The target is a DUF3223 domain-containing protein from Hyphomicrobiales.

Target sequence: MPVKIGSESFRTKKDAIRHCRAILYRQPLETEIEGEDAEFVHAVFNLRTDKVAELGTRTIVRFLRKLHRHNTPGFFAELSDGTFLDFSFMKAINTLPRASVAGGAVAADTL

Starting minibinder: QRFNFNEGEEITYDDFMAYLEENFGESAVNVFEDEEEFARFFSRRERRRMQRQLRRDPEGFERDMTRFHQRFQERMERRFQ

Co-folded model of the target and the binder:
């Protein structure tokens, strides 16, 4: 099940998830995600339309690898007002449509 | 009957992921790709023990899950660094 996120293509959603895991863990926590990784993570964030809506008028300053409470690592967006917004790349990638999928099978045109 | 009772007493993937999200935040659901990975990581015996612990000692379960995340993070950091 091929997927495209930003400028990257993956054979499966699992491959995209593993790419996100690699970005999250290959640098120390409490560090900025930079360069092409930041562009990719931004594309992942944009799949979360609920999180995009939550931004309101605030803008994203940078993405970070941070620990949440209880030592849970994740992606965080640092916002223009100094607050942080976490988001799950698992949820983001699992929203990706296939030709017939969008969360379940749908007939091509009509039932 | 006891057969079904024993099968119904283990923590499921869906319950585990809901617990993590509720108590550890949205990023916590990134731990396992799917139910298959979850079942490979936690044996059926371990899933039964986890279900009992969640009922009997929820604060202890939370501490154990905190340690689980620390160990998982350390493993991933070694794998990717």
């Amino acid at each position: 099940m091929p997927v495209k996120i930003g400028s990257e293509s993956f054979r499966t959603k699992k491959d995209a998830i593993r790419h996100c895991r690699a970005i999250l863990y290959r640098q120390p926590l409490e560090t900025e995600i930079e360069g092409e990784d930041a562009e990719f993570v931004h594309a992942v964030f944009n799949l979360r339309t609920d999180k995009v809506a939550e931004l309101g008028t605030r803008t994203i300053v940078r993405f970070l690898r941070k620990l949440h409470r209880h030592n849970t690592p994740g992606f965080f967006a640092e916002l223009s007002d100094g607050t942080f917004l976490d988001f799950s790349f698992m949820k983001a990638i699992n929203t990706l449509p296939r030709a017939s999928v969008a969360g379940g099978a749908v007939a091509a045109d009509t039932l | 009957q006891r057969f079904n009772f024993n099968e119904g007493e283990e923590i499921t993937y869906d319950d585990f992921m809901a617990y993590l999200e509720e108590n550890f935040g949205e990023s916590a659901v990134n731990v396992f790709e799917d139910e298959e990975e979850f079942a490979r990581f936690f044996s059926r015996r371990e899933r039964r023990r986890m279900q009992r612990q969640l009922r009997r000692d929820p604060e202890g379960f939370e501490r154990d899950m905190t340690r689980f995340h620390q160990r998982f993070q350390e493993r991933m950091e070694r794998r990717f660094q």

Nothing here has been measured: the structures and the effects of the edits all come from a structure prediction model.

## Mutant 1: F32I/F80L

What happens when two binder phenylalanines, in a loop and in helix 5, become smaller aliphatic residues?

Prediction: F32I/F80L is less likely to bind than the starting design, which remains the reference, meaning the best design so far. Binder F80 rests against target A22 and Y25, while F32 only grazes the target. With both rings gone, the model cannot place the binder reliably, and either edit could be responsible.

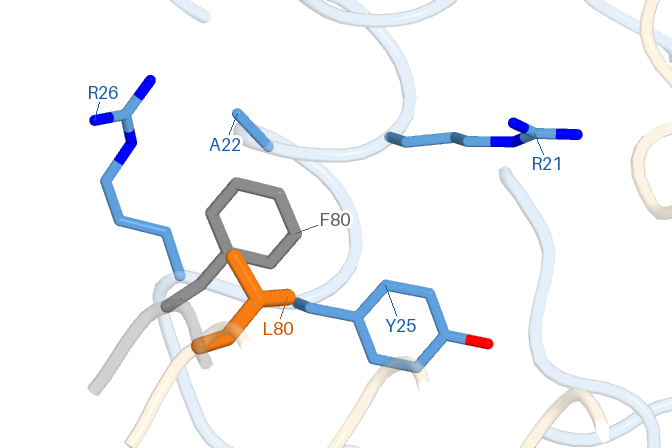
F80L beside target R21, A22, Y25 and R26, with the old side chain in gray, the new one in orange and target residues in blue. Only one of the repeated predictions is pictured each time, with dashes for its possible hydrogen bonds; some don't hold up in repeat predictions, and the text doesn't count them.

## Mutant 2: N30L/V31Y

How does helix 2 respond to a leucine and a tyrosine side by side?

Prediction: The calculation disfavors N30L/V31Y. In the reference, both binder positions make backbone hydrogen bonds to target R21, and N30 also bonds to target S88. The mutant has no convincing docked arrangement. Leucine's side chain cannot hydrogen-bond, which may matter, as may the bulk of tyrosine.

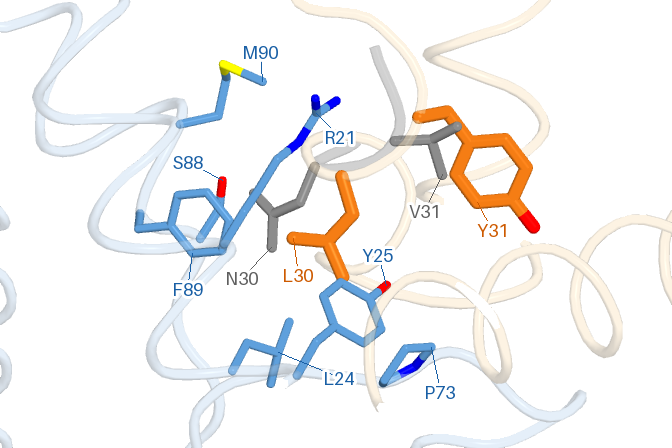
N30L/V31Y overlaid on the reference pose, near target R21, S88, F89 and M90.

## Mutant 3: A28Q

What does a longer, polar side chain do at position 28 in helix 2?

Prediction: A28Q leaves expected affinity about the same and is not kept. Like alanine, the glutamine lies against target T72, and it adds a hydrogen bond there. Binder S27 also settles against target D86. Extra contacts alone evidently do not guarantee a better design.

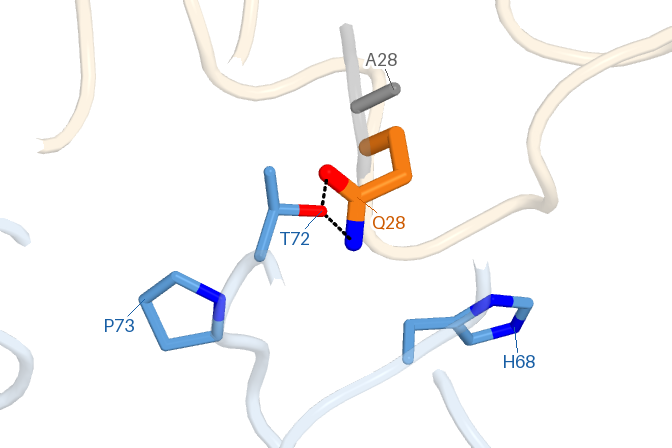
A28Q with target H68, T72 and P73.

## Mutant 4: E26Q/E33D/M76I

What if a helix 2 glutamate loses its charge, a loop glutamate is shortened and a helix 5 methionine becomes branched?

Prediction: Computed affinity falls with E26Q/E33D/M76I. In the reference, binder E26 forms salt bridges with target R48, K51 and K91, binder E33 pairs with target R18 and R21, and binder M76 leans on target Y25. The mutant's placement is uncertain. Neutralizing E26 in such a basic patch is a plausible cause, but the edits cannot be separated.

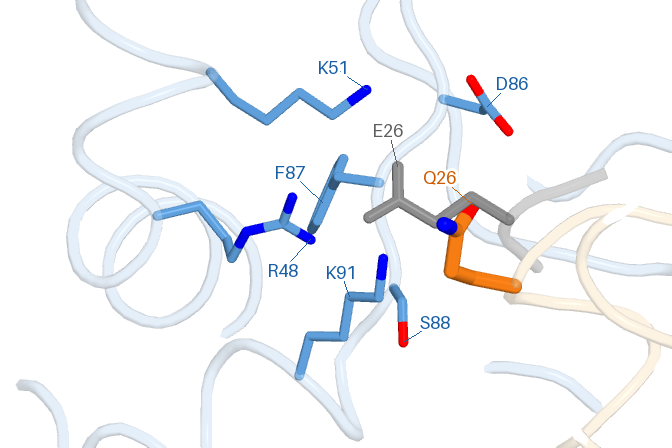
E26Q superimposed on the reference pose, among target R48, K51, D86 and K91.

## Mutant 5: S27M/F80W

What comes of larger side chains in both helix 2 and helix 5?

Prediction: S27M/F80W is expected to bind worse. Binder S27 sits just within reach of target G74, F75, D86 and F87, so methionine may lack room. Tryptophan may also fit less well than binder F80 against target A22 and Y25. The model offers no dependable complex to distinguish these ideas.

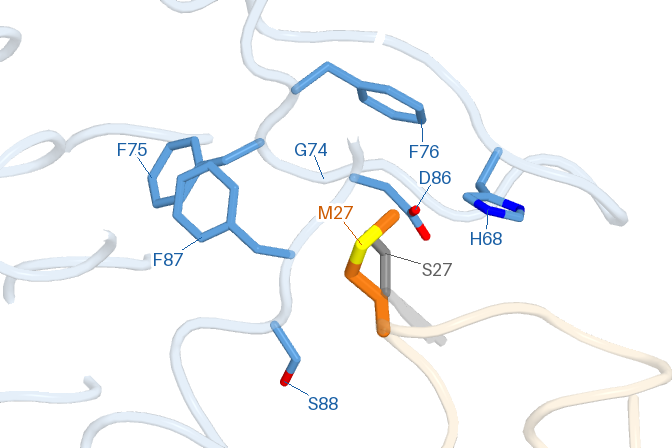
S27M amid target H68, G74, F75, D86 and F87.

## Mutant 6: E33W/Q73L/Q81D

How does the binder fare with tryptophan in the loop after helix 2, leucine in helix 5 and aspartate at its C-terminus?

Prediction: By the model, E33W/Q73L/Q81D is less likely to bind. Tryptophan cannot keep the salt bridges from binder E33 to target R18 and R21, and the other edits alter residues beside target Y25. No clear binding mode emerges, so the cause stays open.

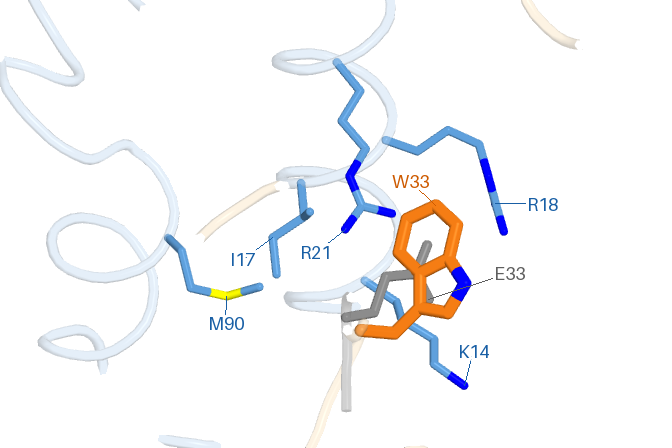
E33W with target K14, I17, R18, R21 and M90.

## Mutant 7: E33Q

What if that loop glutamate keeps its size but loses its charge?

Prediction: Modelled affinity rises sharply, and E33Q becomes the reference. Binder residue 33 gives up its salt bridges with target R18 and R21 and instead nestles against target I17 and M90. Binder N30 gains packing on target S88, while binder D34 loses its salt bridge to target K14.

A neutral amide is easier to bury beside hydrophobic groups than a carboxylate, which may let the loop seat more comfortably. The original salt bridges look attractive, yet prove dispensable in the model.

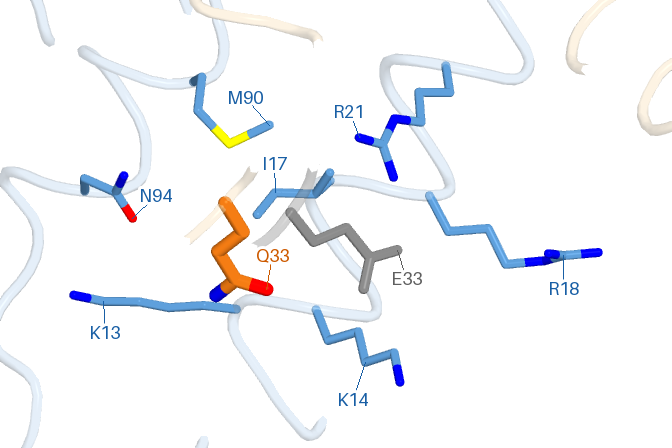
E33Q beside target I17, R18, R21 and M90.

## Mutant 8: Q33P

How does proline compare at the same loop position?

Prediction: Q33P is strongly disfavored by the calculation. Proline still touches target I17 and M90 and adds target K14, so reaching that patch is not enough. Meanwhile, target R21 loses its hydrogen bond with the backbone of binder N30 and its packing with binder F80. Proline's restricted backbone may shift the surrounding interface, and new salt bridges elsewhere do not compensate.

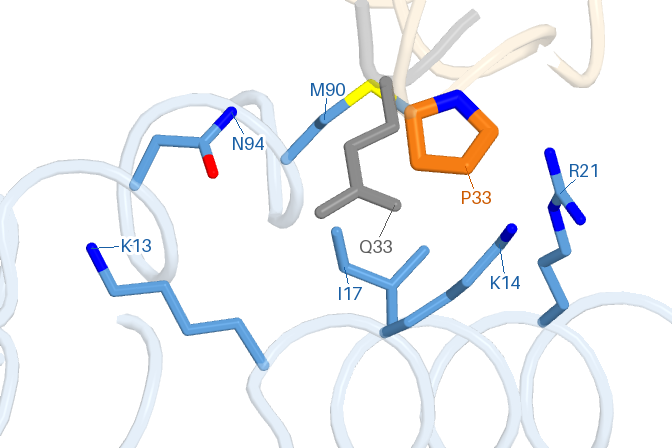
Q33P near target K14, I17, R21 and M90.

## Mutant 9: H69L/Q81R

What do a leucine in helix 5 and a C-terminal arginine change?

Prediction: Expected affinity is essentially unchanged by H69L/Q81R, so the reference stays. Binder position 69 only brushes target T72 with either side chain. Arginine loses the hydrogen bond from binder Q81 to the backbone of target Y25 and sits more loosely by target Y25 and R26, at no apparent net cost for the pair.

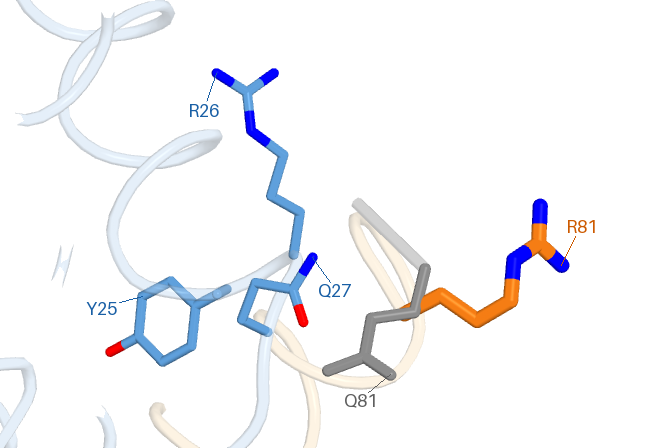
Q81R with target Y25, R26 and Q27.

## Mutant 10: Q81I

And what about isoleucine at the C-terminus?

Prediction: Q81I is expected to reduce affinity. The glutamine's hydrogen bond to the target Y25 backbone and its packing on target Y25 and R26 give way to a glancing contact. The previous mutant loses that bond too, so it is unlikely to be the whole explanation. This chain end may simply suit a polar residue better.

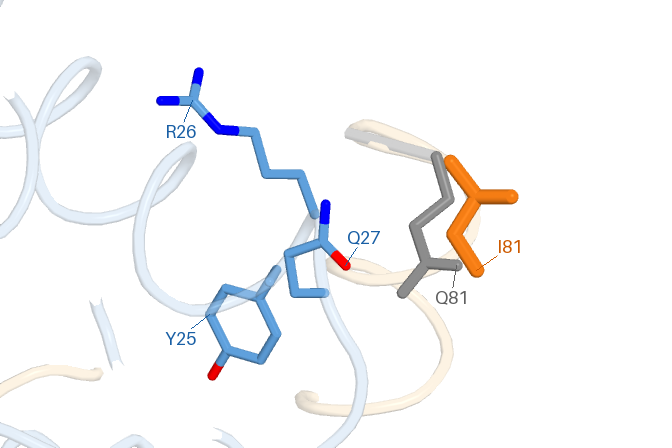
Q81I next to target Y25, R26 and Q27.

## Mutant 11: E26K/M76S

What follows from reversing a charge in helix 2 while shrinking a side chain in helix 5?

Prediction: E26K/M76S is far less likely to bind, by the model. Binder E26 pairs with target R48 and K51, which would probably repel a lysine. Serine also offers much less surface than binder M76 for covering target Y25. The model finds no trustworthy placement, and both edits may contribute.

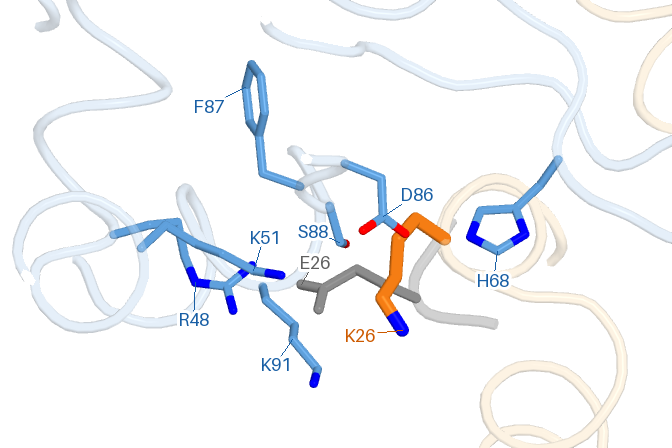
E26K laid onto the reference pose, facing target R48, K51, D86 and K91.

## Mutant 12: N30D/H69L/Q81R

What happens when an aspartate in helix 2 joins the pair from mutant 9?

Prediction: N30D/H69L/Q81R is predicted to bind better, and all three edits enter the reference. Because the pair alone makes little difference, N30D appears responsible, at least in this combination.

Like asparagine, binder D30 hydrogen-bonds to target S88 and the backbone of target F89 and M90, and it now packs against M90 too. Target F89 and M90 begin a helix, where free backbone NH groups typically welcome a negative charge, so similar bonds may become stronger. Elsewhere, binder F24 gains backbone hydrogen bonds to target H68 and T72. Binder L69 meets target T72, while R81 makes no lasting contact.

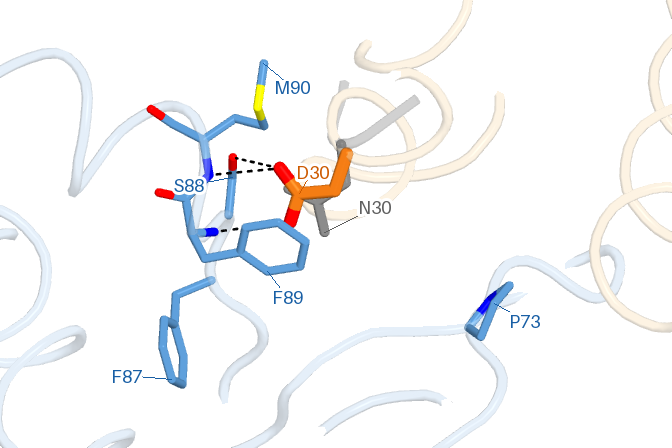
N30D with target F87, S88, F89 and M90.

## Mutant 13: D30N/Q33A/R81Q

What if binder positions 30 and 81 revert while loop position 33 becomes alanine?

Prediction: Computed affinity drops steeply with D30N/Q33A/R81Q. Binder N30 keeps the bond to target S88 but loses those to the backbone of target F89 and M90. Binder Q33, which hydrogen-bonds to target R21 in the current reference, becomes an alanine touching only target I17. Position 81 stays clear of the target either way, so the other two edits are the likelier causes.

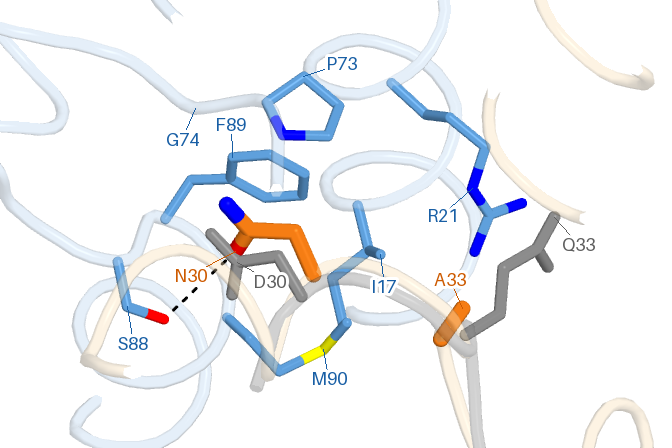
D30N/Q33A among target I17, R21, S88, F89 and M90.

## Mutant 14: D30N/E62L/F72Y

How does the same reversion at position 30 behave alongside two helix 5 edits?

Prediction: D30N/E62L/F72Y is disfavored by the calculation. Binder Y72 gains a hydrogen bond to target R21, but binder V31 loses its backbone bond to that arginine, and E62L removes a faint contact with target H70. This time binder N30 retains the bonds to the target F89 and M90 backbone. That fits a role for aspartate's charge, though it does not isolate one.

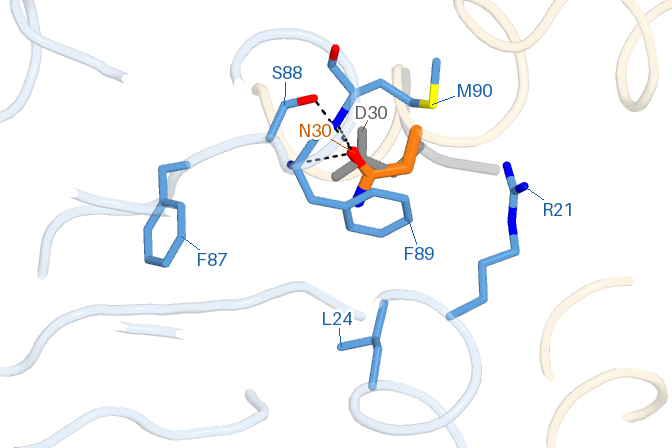
D30N beside target R21, S88, F89 and M90.

## Mutant 15: F24N/D30L/E36Y

What results from making a helix 1 residue polar and replacing acids in helices 2 and 3?

Prediction: F24N/D30L/E36Y is expected to bind much worse. In the reference, binder F24 lies against target H70 and T72, while binder E36 scarcely reaches target K14. Leucine cannot reproduce the hydrogen bonds of binder D30, and as in mutant 2, which also carries L30, the complex is poorly defined. That makes leucine a suspect, although other edits accompany it both times.

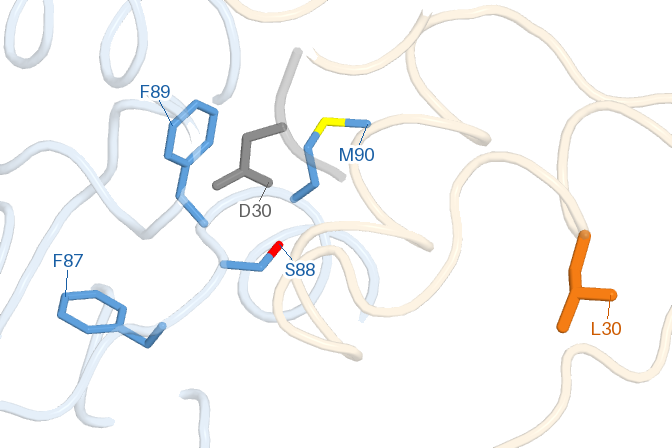
D30L placed on the reference pose, by target F87, S88, F89 and M90.

## Mutant 16: F24S/Q53L

What about serine at that helix 1 position, together with leucine in helix 4?

Prediction: F24S/Q53L is expected to enhance affinity and becomes the reference. Binder S24 keeps the backbone bond to target H68 and trades the ring's packing for hydrogen bonds to target T72 and the target R69 backbone. Nearby, binder L20 now touches target T72, and binder S27 bonds to target H68.

A small hydroxyl side chain may fit this polar turn of the target more closely. Binder position 53 has no persistent target contact before or after, so F24S is the likelier contributor, but neither edit is tested alone.

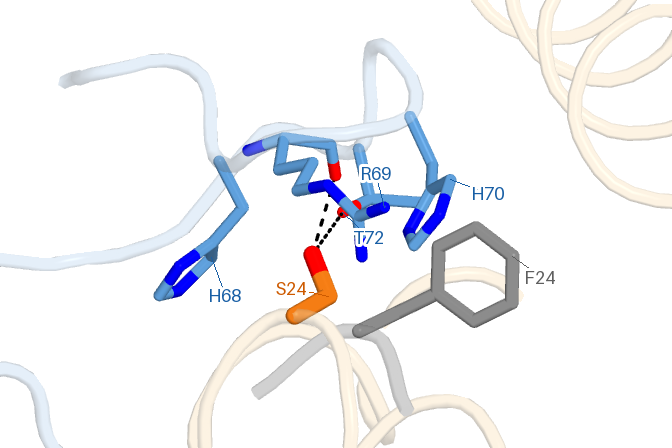
F24S with target H68, R69, H70 and T72.

## What this target wants

The best design overall is mutant 16, which carries F24S/N30D/E33Q/Q53L/H69L/Q81R relative to the start. It is predicted to bind far better than the starting design, with a confidently modelled interface.

Final sequence: QRFNFNEGEEITYDDFMAYLEENSGESAVDVFQDEEEFARFFSRRERRRMQRLLRRDPEGFERDMTRFLQRFQERMERRFR

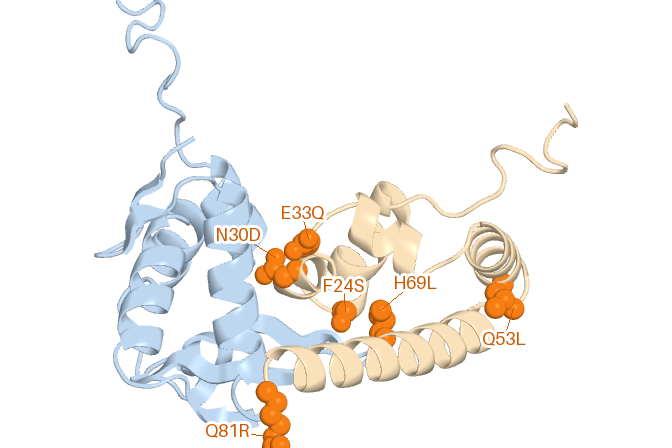
The whole final complex, with the target in pale blue, the binder in pale orange and side chains that differ from the start as orange spheres.

The predictions favor a largely polar binding segment running from the end of helix 1 into the loop after helix 2. The best-supported choices are glutamine at binder position 33, near target I17 and R21, and aspartate at 30, facing target S88 and the backbone of F89 and M90.

Less certain, because the evidence comes from combined edits, are serine at binder position 24 beside target H68 to T72, a small residue at 27, and glutamate at 26 facing target R48, K51 and K91. In helix 5, the predictions likewise favor keeping binder M76 and F80 as hydrophobic cover for target Y25.

The calculation disfavors proline or the original glutamate at binder position 33, and isoleucine at 81. It also disfavors the combinations that put leucine at 30, remove the negative charge at 26, enlarge S27, or replace M76 or F80.